Researcher: A tryptophan on one helix stands out at this site on the target, a NADAR family protein from Alteromonas. How does the starting nanobody meet it?

Target: MGEGIEEIRFYRANEKPYGAFSNLSRWPVIFEGIEYPTAEHAYQAGKARKPAVRDWILSAPSPSLVAMAAHGLYYWDIVPGWSKNKFTRMKHILIAKYTQHPELRALLDSTGDARLVESATVDNEVNRTWGEVNGKGKNMLGVLLMEVREELRQDAQSEKKRA

Starting binder: QVQLVESGGGLVQAGGSLRLSCAASGRTSSIFTVGWFRQAPGKERDIVAAIWISNGVPYYADSVKGRFTISRDNAKNTVYLQMNSLKPEDTAVYYCNAKLRGYGTYDGADSWGQGTQVTVSS

The predicted pose of the binder on its target:
């Protein structure tokens, strides 16, 4: 029973093959009727209270700068309830990402039952929430990826039964 | 380690113009955004405008859109705020803000200038 249990750590979008699990990886996502260049763009599009602030953040030159600017938003620029609702939003975006890209769906499935970990380098509250820094953090991106992995497996079983 | 120095504030009549400057020194290559904020007496500090240093795309608060223009001169490490059609409600201390990247990410290390007073008389 112990064989096949492993941990997969990822962080930078350009790492192979698991860099694709980064929200900064350039896999376009259609979400709520809008095509975003990355999951990070789709995620951060929900954070700013004012449309003009949202549009400006999304105009950043790179996905990493989108994330950086969004992390620097002051509380009056953030939609009410974001601290709770962000996890549900992220999960829905990840379902879209892995449904819309068959090669990513296959990559996610290929991880078996391995624990997936976003292994961040800078120790701050955001990185401890979404990943781990020096082995510590909630690893919510990894948690949500593993939930999506299981849900897509169940969907595949349901699709076979209807075929 | 970035220092910001604002200049260009002063007293102006309603309908007039001022141009604020924010000169950056130190490790200026770490700056990825510059913003102008303002704080009127008894009020919280509000964002006025911001700009991406690398591509120059600006943001404006609704209250100043069409009247204020933010611009950059990367060779001089300076960001400007051109304020036209000034109103008494634009009276405030204006602050320059720079967001800095460290270790390839934003780590909460903002730099702020000392502020420059803008007073618009009716």
């Amino acid at each position: 029973m112990g064989e096949g249990i492993e941990e997969i750590r990822f962080y930078r979008a350009n790492e192979k093959p698991y860099g694709a699990f980064s929200n900064l990886s350039r896999w376009p996502v259609i979400f709520e009727g809008i095509e975003y260049p990355t999951a990070e763009h789709a995620y951060q599009a929900g954070k700013a209270r004012k449309p003009a602030v949202r549009d400006w953040i999304l105009s950043a030159p790179s996905p990493s700068l989108v994330a950086m600017a969004a992390h620097g938003l002051y509380y009056w620029d953030i939609v009410p309830g974001w601290s709770k609702n962000k996890f549900t939003r992220m999960k829905h975006i990840l379902i879209a990402k892995y449904t819309q890209h068959p090669e990513l769906r296959a990559l996610l499935d290929s991880t078996g039952d391995a624990r997936l970990v976003e292994s961040a380098t800078v120790d701050n509250e955001v990185n401890r929430t979404w990943g781990e820094v020096n082995g510590k953090g909630k690893n919510m991106l990894g948690v949500l990826l593993m939930e999506v992995r299981e849900e897509l497996r169940q969907d595949a079983q349901s699709e076979k039964k209807r075929a | 380690q970035v220092q910001l120095v604002e200049s260009g504030g002063g007293l102006v009549q309603a309908g007039g113009s001022l141009r604020l400057s924010c000169a950056a020194s130190g490790r200026t290559s770490s700056i990825f955004t510059v913003g102008w904020f303002r704080q009127a007496p008894g009020k919280e500090r509000d964002i006025v405008a911001a700009i991406w240093i690398s591509n120059g795309v600006p943001y404006y608060a609704d209250s100043v859109k069409g009247r204020f223009t933010i611009s950059r001169d990367n060779a001089k490490n300076t960001v400007y705020l051109q304020m036209n059609s000034l109103k008494p409600e634009d009276t405030a201390v204006y602050y320059c803000n720079a967001k800095l990247r460290g270790y390839g990410t934003y780590d909460g290390a903002d730099s702020w200038g000392q502020g420059t007073q803008v007073t618009v008389s009716s």

Modeller: The binder's CDR2 loop gathers around that residue, target Trp56, while CDR3 lies along target Met68, His71 and Gly72, and the framework meets target Tyr74 and Tyr75. All structures and outcomes here come from comparing computed models, not from measurement. Numbering is sequential along each chain, with no antibody scheme.

Researcher: What does p.Trp52Met do in CDR2?

Modeller: Predicted affinity falls sharply. The binder's tryptophan lies against target Trp56, Ile57, Ala60, Pro61, Leu65 and Ala69, and hydrogen-bonds to the target's Ser59 and Trp56 backbone. Methionine reaches only Trp56 and Ala60, probably too slender to replace the ring, and forms neither bond.

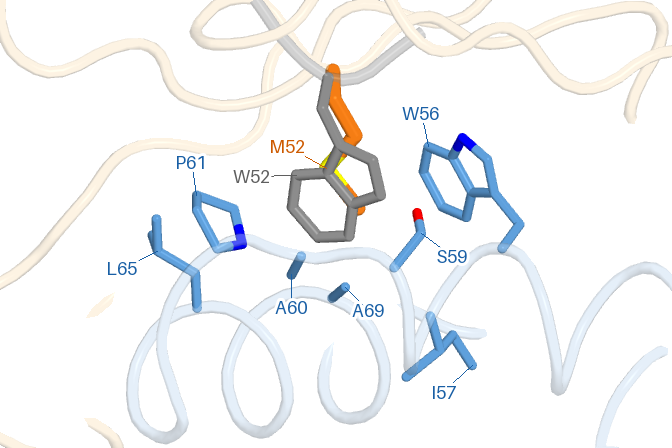
The p.Trp52Met swap, old side chain gray and new orange, with target residues including Trp56, Ser59 and Ala60 in blue. Throughout, dashed lines are the polar contacts of just the one model drawn; a bond that most other predictions lack is treated as absent in the text.

Researcher: And p.Tyr59Leu, in the same loop?

Modeller: This mutant is expected to be a stronger binder and becomes the running best. Leucine touches target Ala52, Val53 and Trp56 just as tyrosine did, so the contacts don't explain the gain. A compact aliphatic group may simply fit this nonpolar patch better.

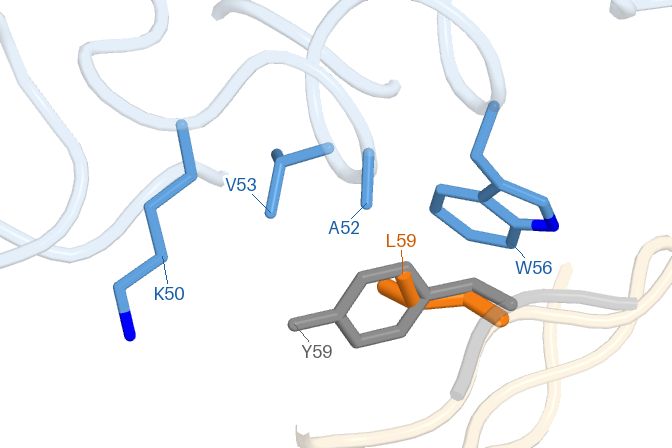
The p.Tyr59Leu swap beside target Lys50, Ala52, Val53 and Trp56.

Researcher: With Leu59 in place, how does p.Trp52Met fare?

Modeller: It is expected to hurt. Methionine again gives up the hydrogen bonds and keeps only target Trp56 and Ala60, while binder Thr105 leaves target Val122.

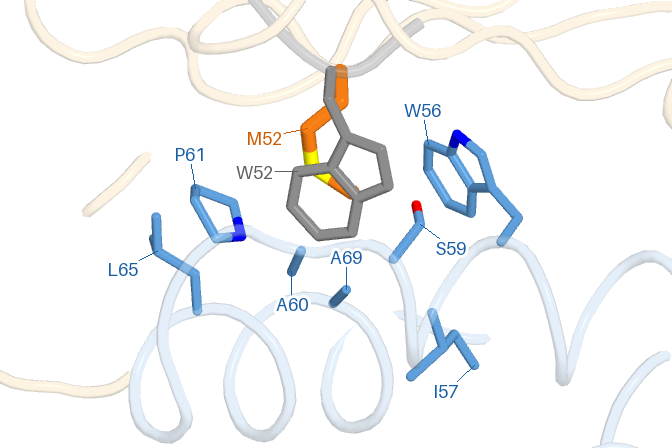
The p.Trp52Met swap among target residues including Trp56, Ile57 and Ala60.

Researcher: What about p.Gly104Pro in CDR3?

Modeller: Predicted binding is reduced. Glycine grazed target Met68, whereas proline brushes target Val122 and Asn124. Binder Thr105 loses Val122, and binder Tyr106 loses target Met68 and His71, suggesting that the loop relies on glycine's backbone freedom.

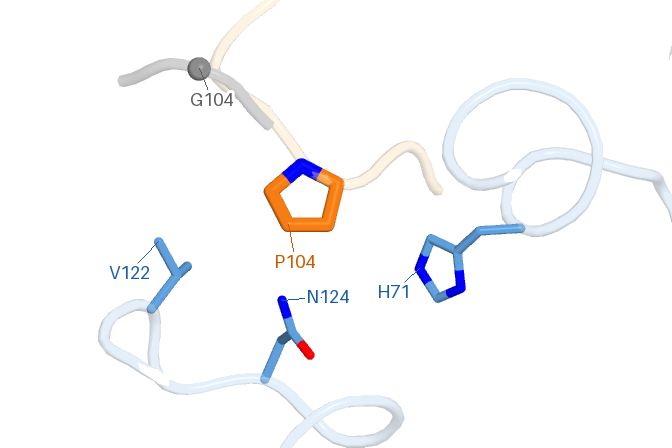
The p.Gly104Pro swap near target His71, Val122 and Asn124, with the old binder overlaid on the new pose.

Researcher: How does p.Val57Ala/p.Pro58Arg in CDR2 turn out?

Modeller: The pair is predicted to destabilize the complex. The backbone of binder Val57 hydrogen-bonded to target Trp56, which Pro58 skimmed; neither replacement holds a steady contact. The binder shifts, and its Glu44 gains salt bridges to target Arg49 and Lys50, but its Asn55 loses a hydrogen bond to the target's Ser59 backbone. Neither swap can be blamed alone.

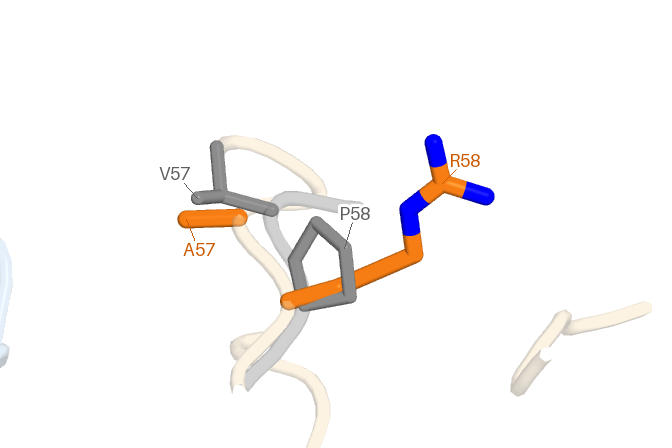
The p.Val57Ala/p.Pro58Arg swaps, with the old binder overlaid on the new pose and no target residue near enough to draw.

Researcher: What follows from p.Phe32Trp/p.Gly104Ile, in CDR1 and CDR3?

Modeller: A much weaker binder is expected. Tryptophan keeps phenylalanine's contacts with target Leu65 and Met68 and adds Ala69. Isoleucine grazes target Asn124 instead of Met68. As with proline there, binder Thr105 loses target Val122 and binder Tyr106 loses Met68, so a disturbed CDR3 may contribute.

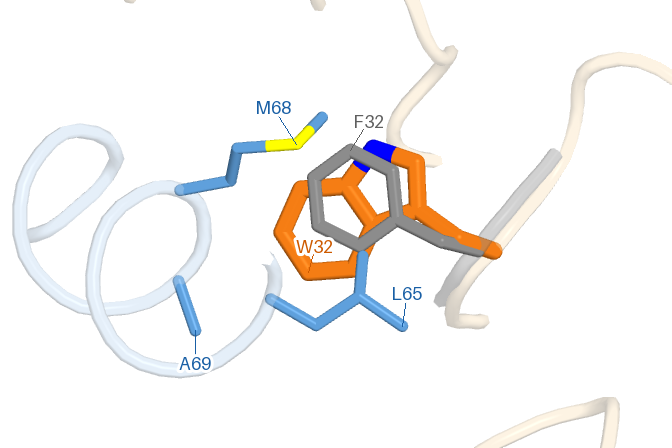
The p.Phe32Trp swap against target Leu65, Met68 and Ala69.

Researcher: And p.Ala50Tyr/p.Asn55Met in CDR2?

Modeller: Predicted affinity drops steeply. Binder Ala50 sat against target Trp56, and binder Asn55 bonded to the target's Ser59 backbone. The mutant cannot be placed reliably, so its contacts are unknown. Tyrosine might crowd Trp56, and methionine's side chain cannot donate that hydrogen bond.

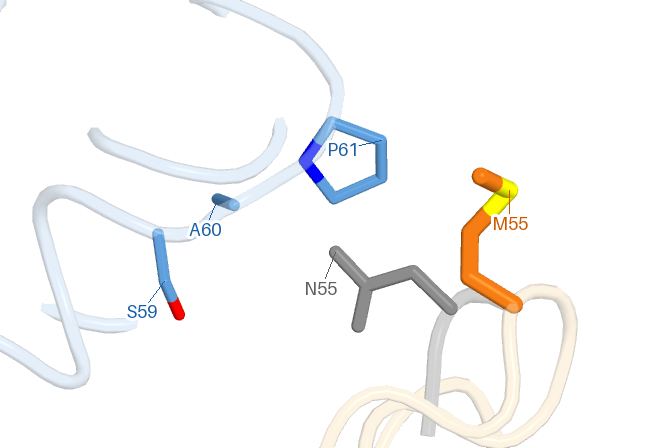
The p.Asn55Met swap with target Ser59, Ala60 and Pro61.

Researcher: What about p.Thr33Leu/p.Pro58Tyr, across CDR1 and CDR2?

Modeller: It is expected to hurt badly. Leucine touches target Trp56 as threonine did, while tyrosine loses proline's light touch there. Binder Ile47 now meets Trp56, but binder Trp52 loses its packing and hydrogen bond with that residue, along with target Ile57. Dislodging Trp52 plausibly explains the cost.

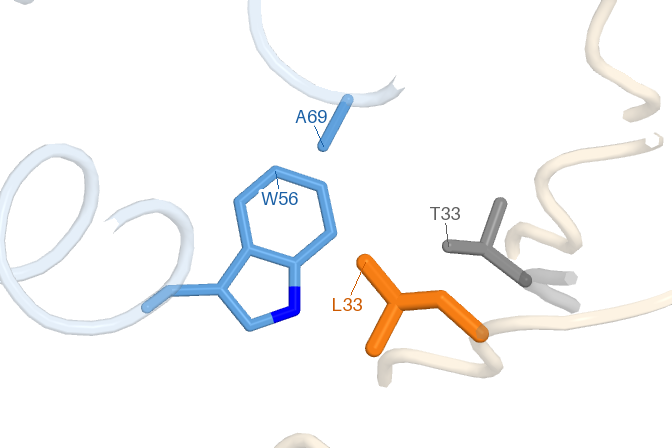
The p.Thr33Leu swap beside target Trp56 and Ala69.

Researcher: How does p.Leu59Gln/p.Arg101Glu, in CDR2 and CDR3, compare?

Modeller: Predicted binding is greatly reduced. Glutamine keeps target Trp56 but loses Ala52 and Val53. Glutamate touches target Met68 as arginine did, though other CDR3 contacts rearrange. Polarity on a nonpolar patch, the charge reversal, or both could be responsible.

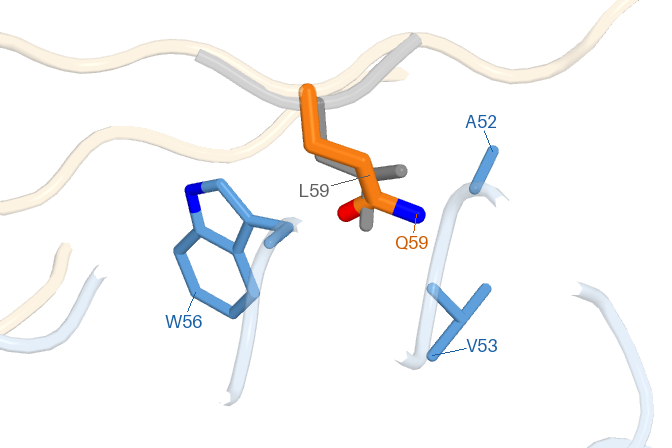
The p.Leu59Gln swap facing target Ala52, Val53 and Trp56.

Researcher: And p.Leu59Pro?

Modeller: Predicted binding is essentially unchanged, and leucine stays. Proline retains target Trp56 and trades Ala52 and Val53 for Asp55. Binder Glu44 gains salt bridges to target Arg49 and Lys50, perhaps offsetting losses such as the hydrogen bond from binder Asn55.

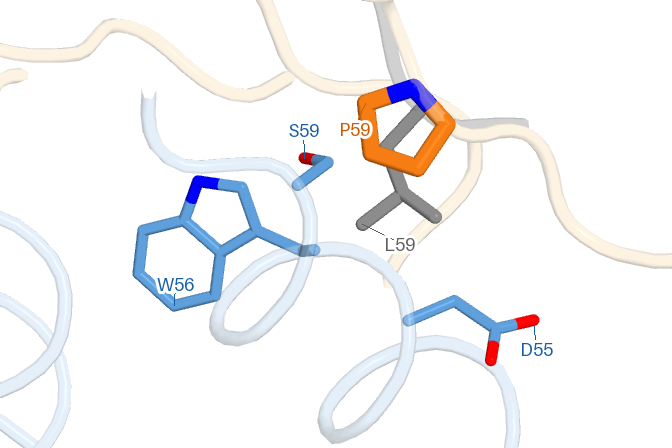
The p.Leu59Pro swap near target Asp55, Trp56 and Ser59, with the old binder overlaid on the new pose.

Researcher: What does p.Arg101Phe do in CDR3?

Modeller: Predicted affinity falls. Both side chains rest on target Met68, and the contacts offer no explanation for the difference.

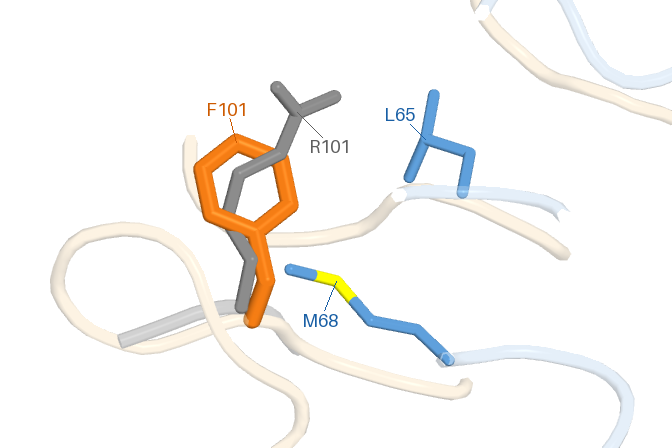
The p.Arg101Phe swap beside target Leu65 and Met68.

Researcher: How about p.Phe32Ala/p.Tyr106Phe, in CDR1 and CDR3?

Modeller: Modelled affinity holds about level, so the pair is not kept. Alanine retains target Leu65 but loses Met68. Without its hydroxyl, binder residue 106 keeps target His71, exchanges Met68 and Gly72 for Ala67, Val126 and Asn127, and bonds through its backbone to Asn124. Gains and losses may cancel.

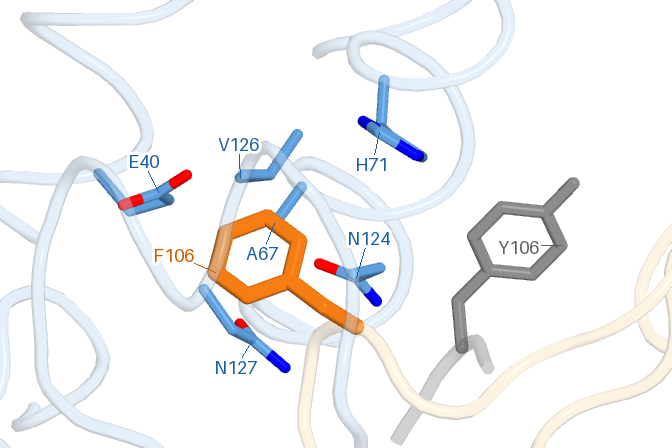
The p.Tyr106Phe swap near target Ala67, His71, Val126 and Asn127, with the old binder overlaid on the new pose.

Researcher: What follows from p.Thr105Glu/p.Gly108Tyr in CDR3?

Modeller: The pair is predicted to stabilize the complex and joins Leu59 in the running best. Threonine touched target Val122; glutamate instead forms a salt bridge with target Arg12, lies against Tyr11 and Leu24, and uses its backbone to hydrogen-bond with Tyr11 and Ser64. Where glycine had no lasting contact, tyrosine covers target Met68, His71 and Gly72, the patch binder Tyr106 originally occupied. Charge pairing and aromatic packing could both contribute.

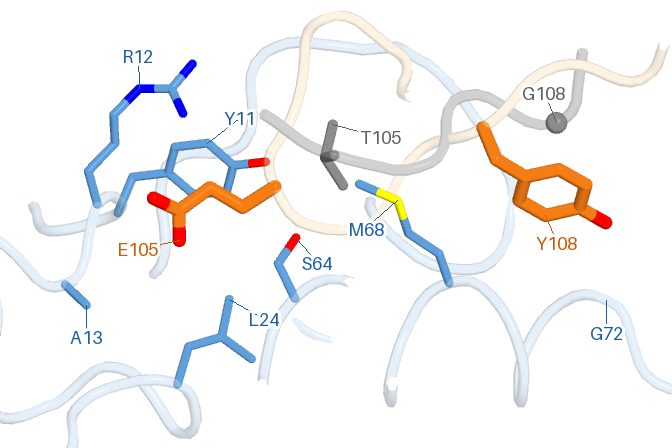
The p.Thr105Glu/p.Gly108Tyr swaps near target Tyr11, Arg12, Leu24 and Met68, with the old binder overlaid on the new pose.

Researcher: And p.Ser54Asp/p.Asp110Glu, in CDR2 and CDR3?

Modeller: Predicted affinity rises, and both swaps are carried forward. Binder residue 54 only skims target Pro61 either way. Binder Asp110 no longer held its starting hydrogen bond to target Tyr74, and glutamate restores it. The longer reach may be what helps, though neither swap is tested alone.

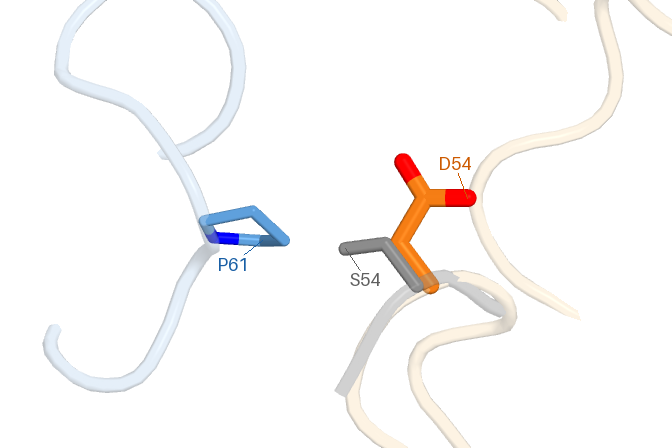
The p.Ser54Asp swap next to target Pro61.

Researcher: What about p.Glu105Trp in CDR3?

Modeller: That mutant is expected to be a weaker binder. Tryptophan contacts target Tyr11, Arg12 and Leu24 and hydrogen-bonds to Tyr11, but cannot replace the salt bridge. Binder Tyr106 and Asp107 also lose hydrogen bonds to target Glu118 and Asn127, respectively. Charge seems to suit this spot better than bulk.

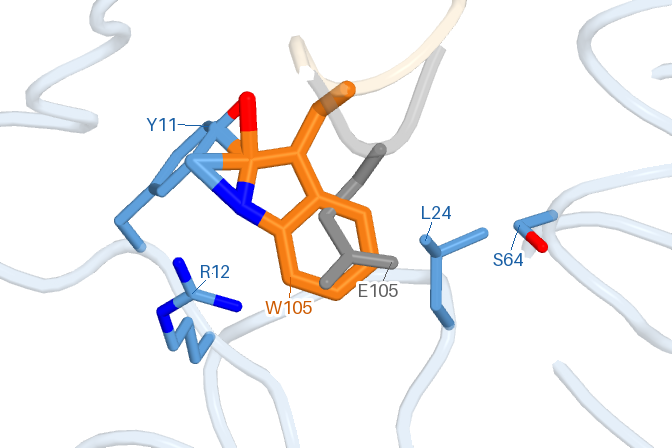
The p.Glu105Trp swap among target Tyr11, Arg12, Leu24 and Ser64.

Researcher: And p.Phe32Trp by itself in CDR1?

Modeller: Predicted binding is reduced. The larger ring adds target Ala69 to Leu65 and Met68, but binder Glu105 loses its backbone bond to target Ser64, and binder Tyr106 loses target Tyr11 and Glu118. The extra bulk probably unsettles CDR3.

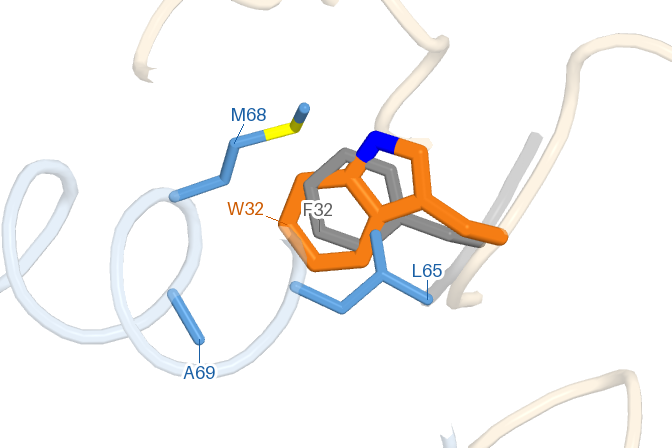
The p.Phe32Trp swap beside target Leu65, Met68 and Ala69.

Researcher: Which design is best overall?

Modeller: The one carrying p.Ser54Asp/p.Tyr59Leu/p.Thr105Glu/p.Gly108Tyr/p.Asp110Glu. Its predicted binding is greatly improved over the start, and its interface is modelled with confidence.

Final binder: QVQLVESGGGLVQAGGSLRLSCAASGRTSSIFTVGWFRQAPGKERDIVAAIWIDNGVPLYADSVKGRFTISRDNAKNTVYLQMNSLKPEDTAVYYCNAKLRGYGEYDYAESWGQGTQVTVSS

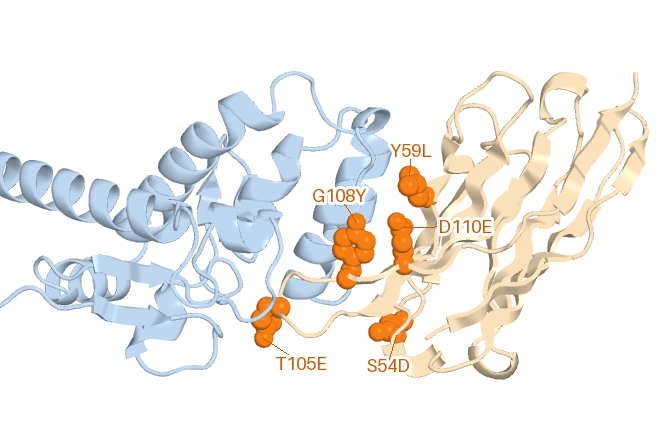
The whole final complex, target pale blue and binder pale orange, with side chains that differ from the start as orange spheres.

Researcher: So what does this target want from a binder?

Modeller: Around target Trp56, the predictions favor binder Trp52, for its broad ring and hydrogen bonding, and a compact nonpolar residue at 59, where leucine and proline fare alike. Binder Thr33, Ala50, Asn55 and Val57 support that region, though they are changed only in paired swaps.

In CDR3 they favor an acidic residue at 105 facing target Arg12, an aromatic at 108 over target Met68, His71 and Gly72, and glutamate at 110 reaching target Tyr74. Each arrived with a partner, so individual credit is uncertain.

They disfavor methionine at binder position 52, tryptophan at 32 or 105, phenylalanine at 101, and proline, possibly also isoleucine, in place of Gly104. An added local contact appears to be a poor trade when it costs the neighboring loop its hold on the target.